# Reading an antibody interface with diphtheria toxin repressor

The starting design is an antibody Fv set against a helical surface and the N-terminal loop of its target, a diphtheria toxin repressor from Eubacteriales.

Target sequence: MYQNRRYSQKKLSPSKEEYLKAIYKLSEKTQSVRSIDLAAYLGFSKPSINNAVAILQEAGLVVKPLGGEIHLTDEGRKQGQIIIAKFQLIKQFLIAYCNVNEQTASEDACKMEHIISDEATFALKKYLNQV

Starting design: VH: EVQLVESGGGLVQPGGSLRLSCAASGFTFSNYEMNWVRQAPGKGLEWVSWISSSGSETYYADSVKGRFTISRDNAKNSLSLQMNSLRDEDTAVYYCARDVFFDLVDDPGVWGQGTTVTVSS VL: DIQMTQSPSSVSASVGDRVTITCRASQGIELDLAWYQQKPGKAPKFLIYAADLKASGVPSRFSGSGSGTDFTLTISSLQPEDFATYYCLQLKTHVLTFGGGTKVEIK

Modelled complex:
């Protein structure tokens, strides 16, 4: 079996990708993430946080020991990075080429990042790199 | 400022051991996969080893398998290379370099300045 | 392992010249190819990834092209600071391999 570095996308709902993105961003500041910090960051209820973490753990994207903090797995970190990259590319396109104001571009990019394909994202990146 | 600083190089006899360290600063170390790359005097670049962001996966060049061990401590922002059973052909400047796993993430871009390992009688 | 054959091994050129460097992979690597620049006594500097995407801060005179097995780095108008050794790197597998390098020298 050949050792391939290419990302193989895991299927998550858009709402669960928002949780993963949040865990990724909080992990940049700390090595692990408390459920209370995630709840505060997202402004979501404790039951919603608990449910999302369980789904992410089942998907192999985080681990949370009983009574412990949330940790990204290698795969969770990769998928979080992809979501962030999609957000940034879409926002850049909307501002630079569509003259969308920053607040609207951020809001729209946050929604679009969960539905754009990897193929379309790469094509967009190549287009924007031609400057 | 993003920086990688290698240390631990020196002169060692064949069959000896040496541990290289790489101190990372200015970025979230735990987000990045890491590599060791070496360059023998007057020669080209040779990849040595790779480690995943968590440290759970590693790969090695055939020339160093079984002799070298890559590891990381994400709490201390450090990367290490344990080198055992050193040979004359391991003489090189050793660089640590950060990496990413796909082409959508911004360039990983950063190499350290290198630390010199000399294996000589 | 995937072998990378880089040519030429050296090239003599004058400021303002167009320089072309090639790499060939022993098997298909799609777009998983990077280019690095190294000056004497310095660590390599990242230039190109995904075969043709320029890294941040890389001058417009550098361009990459190719896919599959055949790849090219072009310097459209050589500048004094471009005299260096250039390496390609395949990124398809976790067992990474560099090309042998191309030294660009002042004529």
């Amino acid at each position: 079996m050949y050792q391939n570095r290419r990302y193989s996308q895991k299927k998550l709902s858009p709402s669960k990708e928002e949780y993963l993105k949040a865990i990724y961003k909080l992990s940049e500041k700390t090595q692990s993430v408390r459920s209370i910090d995630l709840a505060a960051y997202l402004g979501f209820s404790k039951p919603s946080i608990n449910n999302a973490v369980a789904i992410l753990q089942e998907a192999g994207l985080v681990v949370k020991p009983l009574g412990g903090e949330i940790h990204l797995t290698d795969e969770g970190r990769k998928q979080g990075q992809i979501i962030i990259a999609k957000f940034q590319l879409i926002k850049q396109f909307l501002i630079a080429y569509c003259n969308v104001n920053e607040q609207t571009a951020s809001e729209d990019a946050c929604k679009m990042e969960h539905i754009i394909s990897d193929e379309a994202t790469f094509a967009l990146k190549k287009y924007l790199n031609q400057v | 400022e993003v920086q990688l600083v290698e240390s631990g190089g020196g002169l060692v006899q064949p069959g000896g051991s040496l541990r290289l360290s790489c101190a990372a600063s200015g970025f979230t170390f735990s987000n990045y996969e890491m590599n060791w790359v070496r360059q023998a005097p007057g020669k080209g670049l040779e990849w040595v080893s790779w480690i995943s962001s968590s440290g759970s996966e590693t790969y090695y060049a055939d020339s160093v398998k079984g002799r070298f061990t890559i590891s990381r401590d994400n709490a201390k922002n450090s990367l290490s290379l344990q080198m055992n059973s050193l040979r004359d052909e391991d003489t090189a400047v050793y660089y640590c370099a950060r990496d990413v796993f796909f082409d959508l993430v911004d360039d990983p871009g950063v190499w350290g300045q290198g630390t010199t390992v000399t294996v000589s009688s | 392992d995937i072998q990378m054959t880089q040519s030429p091994s050296s090239v003599s050129a004058s400021v303002g010249d167009r320089v072309t460097i090639t790499c060939r992979a022993s098997q298909g690597i799609e777009l998983d190819l990077a280019w690095y620049q190294q000056k004497p006594g310095k660590a390599p500097k990242f230039l190109i990834y995904a075969a043709d995407l320029k890294a941040s801060g890389v001058p417009s005179r550098f361009s990459g092209s190719g896919s599959g097995t055949d790849f090219t780095l072009t310097i459209s108008s050589l500048q004094p600071e471009d005299f260096a050794t250039y390496y390609c790197l395949q990124l398809k597998t976790h067992v990474l391999t560099f090309g042998g390098g191309t030294k660009v020298e002042i004529k």

All structures and binding changes here are computed predictions, not measurements. Binder residues carry H: (heavy chain) or L: (light chain), while target residues have no prefix. Numbering runs sequentially along each chain.

CDR-H1 meets Y24, E28, R77 and Q81, and the serines of CDR-H2 hydrogen-bond to D74. CDR-H3 stretches from K78 and I82 to T121, F122 and K125. The light chain covers F122 and forms salt bridges with R6 and K126. Each step changes the parent sequence, meaning the best design so far.

## Step 1

Problem: Classify the variant with S to R at position H:30 and V to D at H:105 as affinity-enhancing, affinity-reducing or neutral. H:S30 has a backbone hydrogen bond with R77, and H:V105 grazes Q81 and K125.

Solution: Predicted to be strongly affinity-reducing, so the parent stays. The variant cannot be placed reliably, and neither swap can be blamed alone.

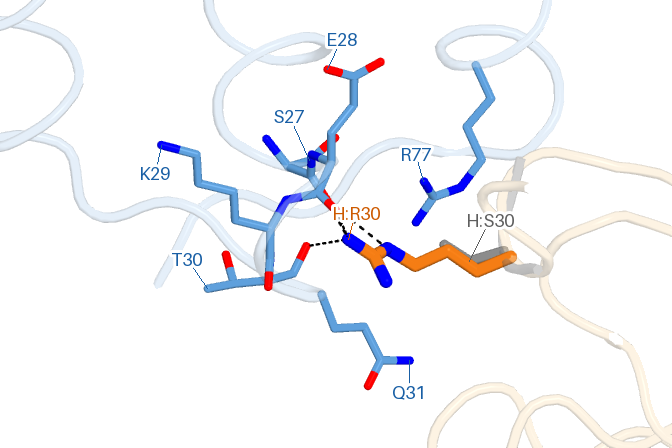
S to R at H:30 near E28, Q31 and R77, with the old side chain gray, the new one orange and the target blue. In every panel, a dashed line is a polar contact in that particular model; the description keeps to bonds found in a majority of the models.

## Step 2

Problem: Estimate whether D to N at position H:106 improves, impairs or maintains binding. The aspartate brushes K125.

Solution: It is expected to impair binding severely and is dropped. No dependable pose emerges. Since asparagine is similar in size, the negative charge may be what matters.

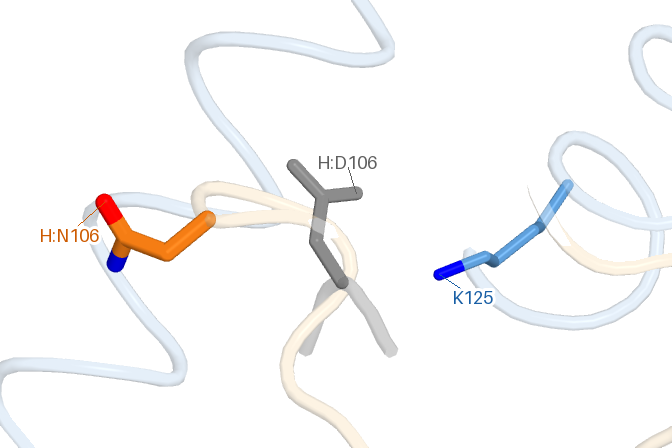
D to N at H:106 beside K125, with the variant laid onto the earlier pose.

## Step 3

Problem: What consequence does T to E at position L:93 have for binding? The threonine lightly touches Y2 and Q3.

Solution: Essentially none is predicted, and the parent stays. Glutamate only skims R6, probably too loosely for the opposite charges to help.

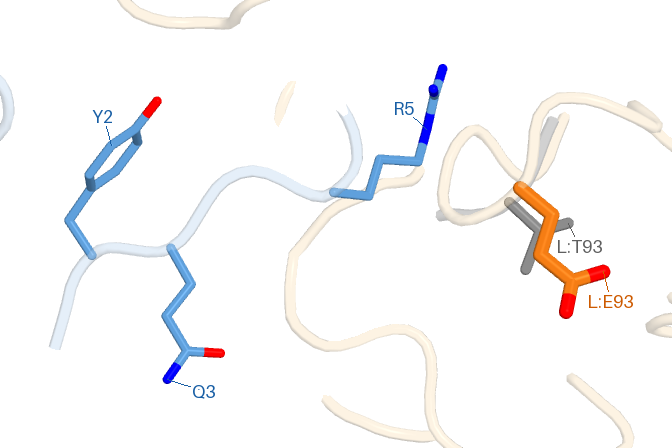
T to E at L:93, with Y2, Q3 and R5.

## Step 4

Problem: Does D to W at position H:103 sacrifice binding strength? The aspartate rests against F122 and has a backbone hydrogen bond with K125.

Solution: No, predicted strength improves, and this becomes the parent sequence. H:W103 lies against I82 and T121, suggesting that a large ring suits this fairly nonpolar patch better than a charge. Its neighbors adjust: H:F102 leaves I82 for F122 and K125, and H:L104 releases T121 and F122.

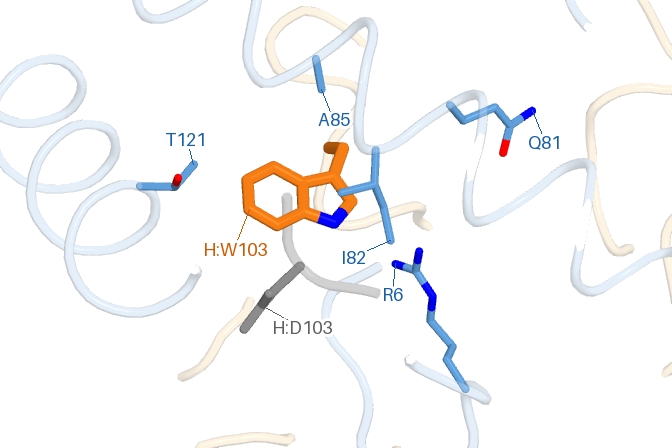
D to W at H:103 among I82, A85 and T121, with the old binder laid onto the new pose.

## Step 5

Problem: How would V to M at position H:100, D to T at L:32 and H to W at L:94 change the interaction? H:V100 has no stable partner, L:D32 grazes Y2 and N4, and L:H94 leans on R5.

Solution: They would greatly weaken it in the model and are discarded. Crowding by the larger side chains is possible, but no reliable pose shows the cause.

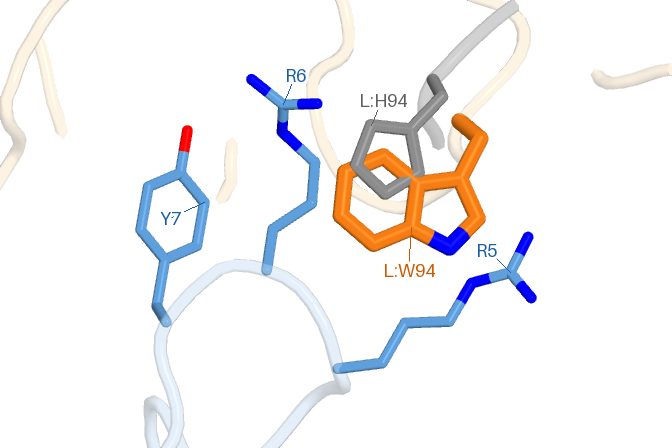
H to W at L:94, with R5, R6 and Y7.

## Step 6

Problem: Classify the effect on affinity of D to E at position H:99, F to W at H:102 and L to Q at L:96. H:D99 forms a salt bridge with R5, which L:L96 brushes. H:F102 contacts Y2, F122 and K125.

Solution: Affinity-enhancing, by prediction, and all three swaps enter the parent sequence. H:W102 rests on Y2, now joined by L:L31, while H:E99 and L:Q96 hold no lasting contact. Better burial of Y2 may help, but the contacts do not clearly explain the gain.

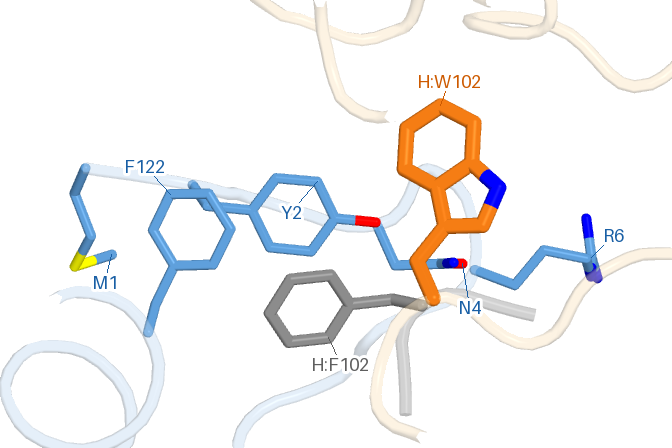
F to W at H:102, with M1, Y2 and F122.

## Step 7

Problem: Estimate how binding responds to V to K at position H:105 and L to E at L:91. H:V105 now sits against Q88 and L89, whereas L:L91 has no consistent contact.

Solution: Predicted binding is impaired, so neither swap is kept. H:K105 reaches Q92 instead, L:E91 grazes Q3, and H:W102 gains a backbone hydrogen bond with K125. Losing the valine's nonpolar contact, or adding charges without partners, could account for the decline.

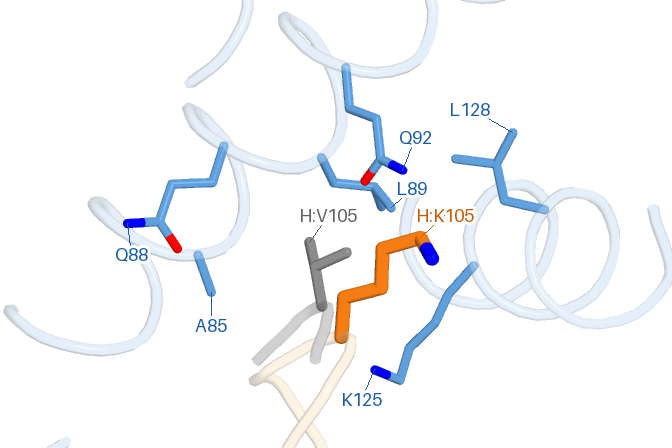
V to K at H:105, with Q88, L89 and Q92.

## Step 8

Problem: What consequence does W to L at position H:102 have for binding? The tryptophan lies against Y2.

Solution: Modelled binding is about unchanged, and tryptophan stays. Leucine gives up Y2 for glancing contacts with K78, Q81 and I82, so an aromatic ring seems dispensable here.

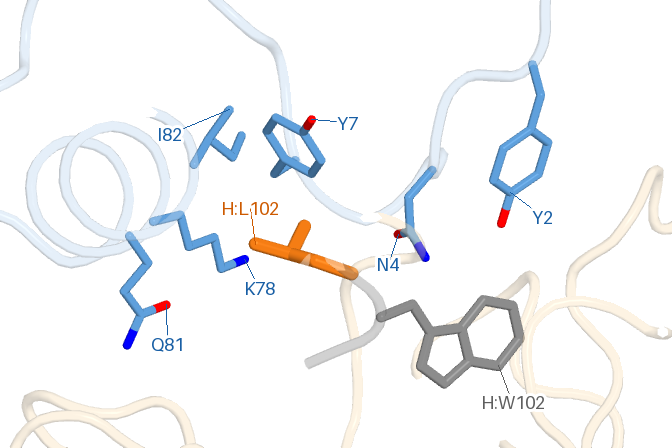
W to L at H:102, with Y2, K78, Q81 and I82.

## Step 9

Problem: Do E to Q at position L:30 and L to I at both L:53 and L:91 sacrifice binding strength? L:E30 skims Q3, L:L53 rests on K126 and N129, and L:L91 lacks a stable partner.

Solution: Yes, predicted strength falls, and the parent stays. L:I53 keeps both contacts and L:I91 adds a backbone hydrogen bond with R6, so the contacts leave the loss unexplained.

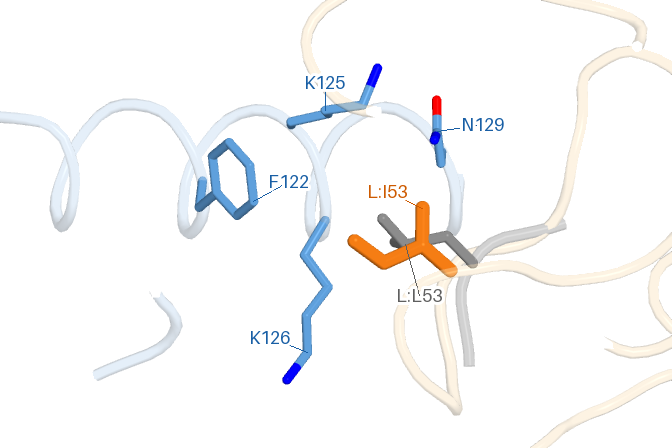
L to I at L:53, with F122, K126 and N129.

## Step 10

Problem: How would W to P at position H:50 and K to G at L:92 change the interaction? H:W50 lightly touches R6, and L:K92 grazes R5.

Solution: They are predicted to weaken it and are dropped. Proline holds no contact, and glycine brushes R5 and R6. H:S53 gains a hydrogen bond to D74, but H:E33 loses its salt bridge with K78. Proline restricts a backbone and glycine loosens it, so either could disturb the loops.

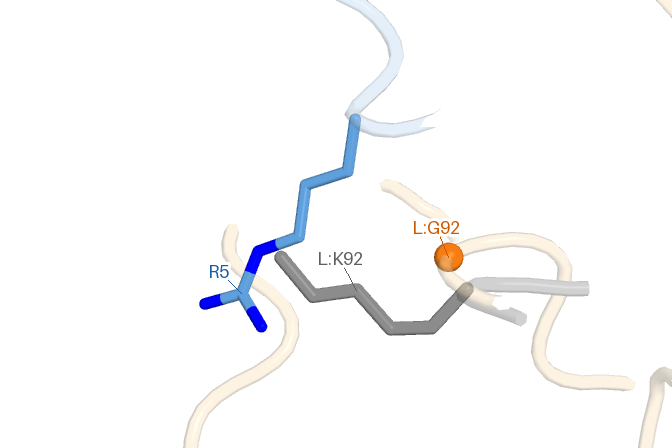
K to G at L:92 beside R5.

## Step 11

Problem: Classify the effect on affinity of S to T at position H:56, D to I at L:32 and D to Y at L:52. H:S56 hydrogen-bonds to D74, L:D32 skims Q3, N4 and R5, and L:D52 forms a salt bridge with K126.

Solution: Affinity-reducing in the model, so the parent stays. L:I32 leans on R5 and L:Y52 on K126, while H:T56 and H:S53 no longer hydrogen-bond to D74. H:W103 trades I82 for K125, and H:L104 picks up A85 and K86. The new packing may not repay the lost polar bonds.

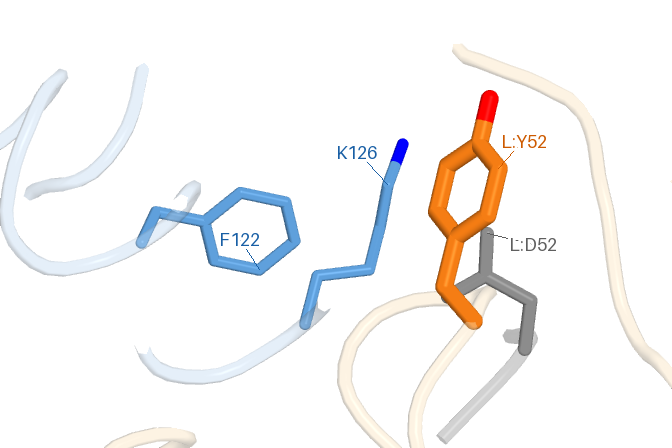
D to Y at L:52, with F122 and K126.

## Step 12

Problem: Estimate whether D to Y at position L:32 improves, impairs or maintains binding. The aspartate sits at the edge of Q3, N4 and R5.

Solution: It is expected to impair binding and is not kept. Tyrosine merely grazes N4. A small acid plausibly suits this arginine-bearing loop better than a ring that finds little to cover.

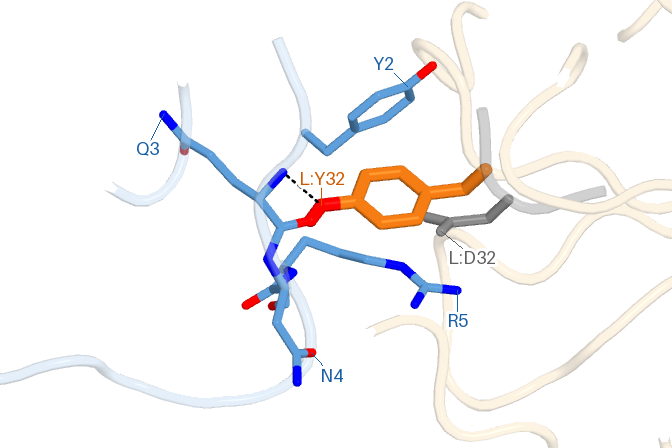
D to Y at L:32, with Q3, N4 and R5.

## Step 13

Problem: What consequence do N to I at position H:31 and F to T at H:101 have for binding? H:N31 lies against Y24 and R77, with a hydrogen bond to Y24 and a backbone one with Q81. H:F101 covers Q81 and I82.

Solution: Predicted binding becomes much weaker, and the parent stays. H:I31 retains only R77, and H:T101 disengages. H:S30 loses its bond with R77 and H:W103 leaves T121. New contacts from H:W102 to T121 and K125, and from H:W103 to Q81, apparently cannot compensate. The missing amide, the missing ring or both may be responsible.

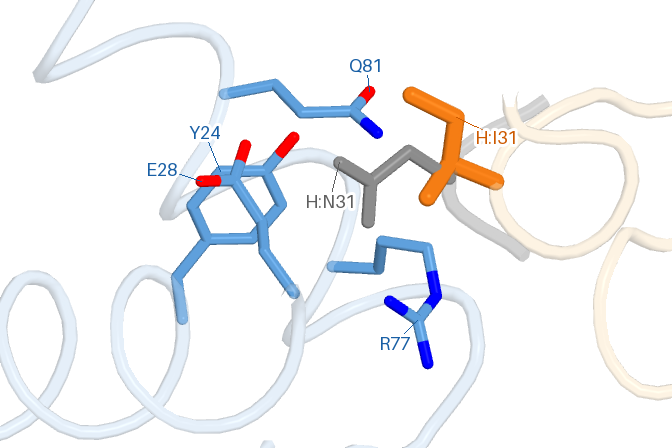
N to I at H:31, with Y24, E28, R77 and Q81.

## Step 14

Problem: Does L to V at position L:53 sacrifice binding strength? The leucine rests on K126 and N129.

Solution: Yes, computed strength drops, so leucine stays. Valine meets F122 and K126 but loses N129, perhaps because it is too short to span the patch.

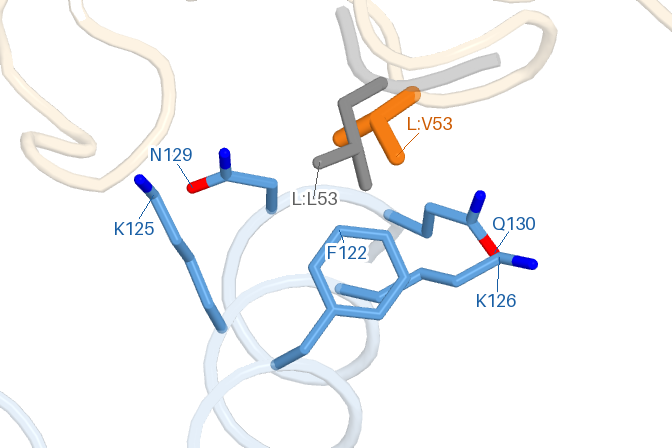
L to V at L:53, with F122, K126 and N129.

## Step 15

Problem: How would L to R at position L:53 change the interaction? The leucine's partners are again K126 and N129.

Solution: It would sharply weaken the modelled interaction and is discarded. The binder adopts a different pose, in which arginine has no stable contact. Repulsion from K125 and K126 is a plausible cause.

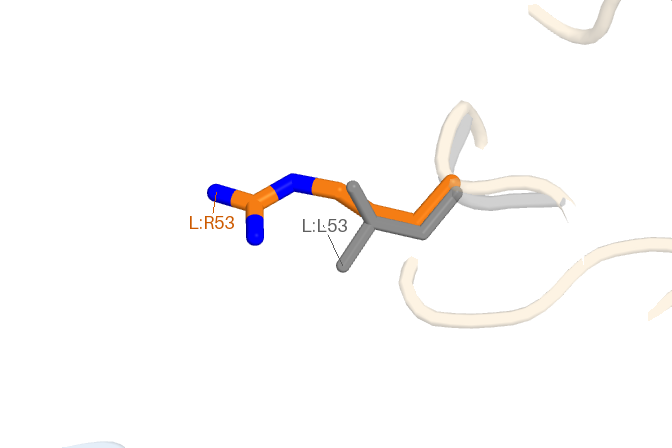
L to R at L:53, with the old binder laid onto the new pose.

## Step 16

Problem: Classify the effect on affinity of F to W at position H:101 and D to S at L:52. H:F101 covers Q81 and I82, and L:D52 forms a salt bridge with K126.

Solution: Predicted to be affinity-enhancing, and both swaps are kept. H:W101 spans K78, Q81 and I82, while L:S52 only brushes K126 and N129. H:V105 gains I84 and A85, and H:W102 gains a backbone hydrogen bond with K125, though H:S53 loses its own with D74. Broader packing may outweigh the lost salt bridge, but neither swap is tested alone.

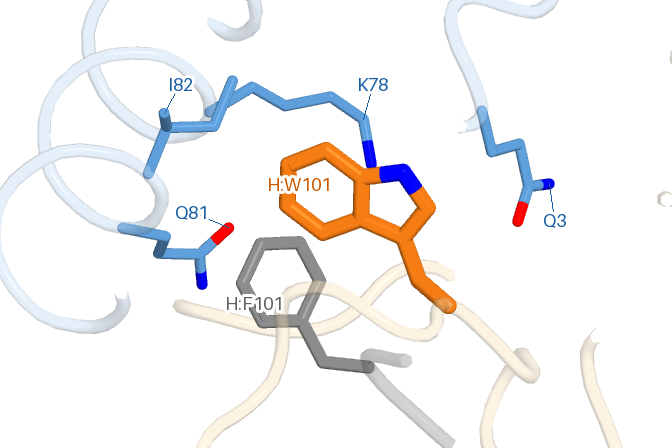
F to W at H:101, with K78, Q81 and I82.

## What this target wants

The best design combines the swaps of steps 4, 6 and 16, and its predicted binding is far better than that of the start.

Final design: VH: EVQLVESGGGLVQPGGSLRLSCAASGFTFSNYEMNWVRQAPGKGLEWVSWISSSGSETYYADSVKGRFTISRDNAKNSLSLQMNSLRDEDTAVYYCAREVWWWLVDDPGVWGQGTTVTVSS VL: DIQMTQSPSSVSASVGDRVTITCRASQGIELDLAWYQQKPGKAPKFLIYAASLKASGVPSRFSGSGSGTDFTLTISSLQPEDFATYYCLQLKTHVQTFGGGTKVEIK

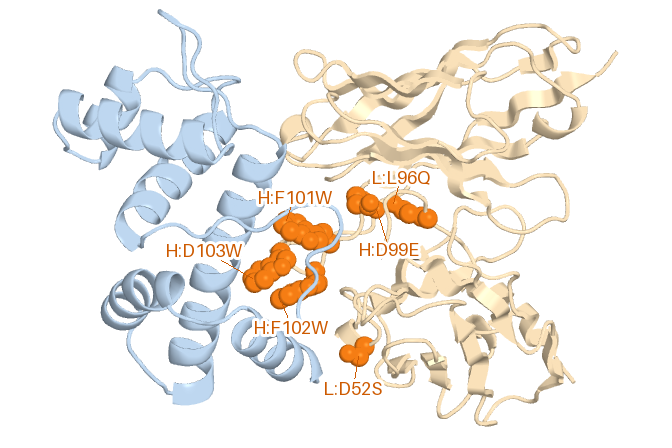
The whole final complex, with the target pale blue, the binder pale orange and side chains that differ from the start as orange spheres.

The predictions favor large aromatic side chains on the helical surface around I82. H:W103, the only swap to help when tested alone, ends up against I82, A85, K86, D118 and T121. H:W101 covers K78, Q81 and I82, and the smaller nonpolar H:V105 meets I84, A85 and Q88. H:W102 reaches from Y2 to F122, although leucine does about as well in an earlier parent.

Around this core, they favor short polar side chains: H:N31 bonding to Y24, E28 and R77, and H:S52, H:S54 and H:S56 bonding to D74. Acids suit the basic residues, with H:E33 pairing with R6 and K78, and H:E99 with R5 and R6 in the final complex. The aspartates at H:106 and L:32 are worth keeping despite their modest contacts, whereas the salt bridge from L:52 appears expendable. At L:53, leucine is the preferred fit across F122, K125, K126 and N129.

The predictions argue against valine or arginine at L:53, asparagine at H:106 and tyrosine at L:32. Less certainly, because the swaps come in groups, they also discourage a charge at H:105, proline at H:50, glycine at L:92, and removing the amide at H:31 or the ring at H:101.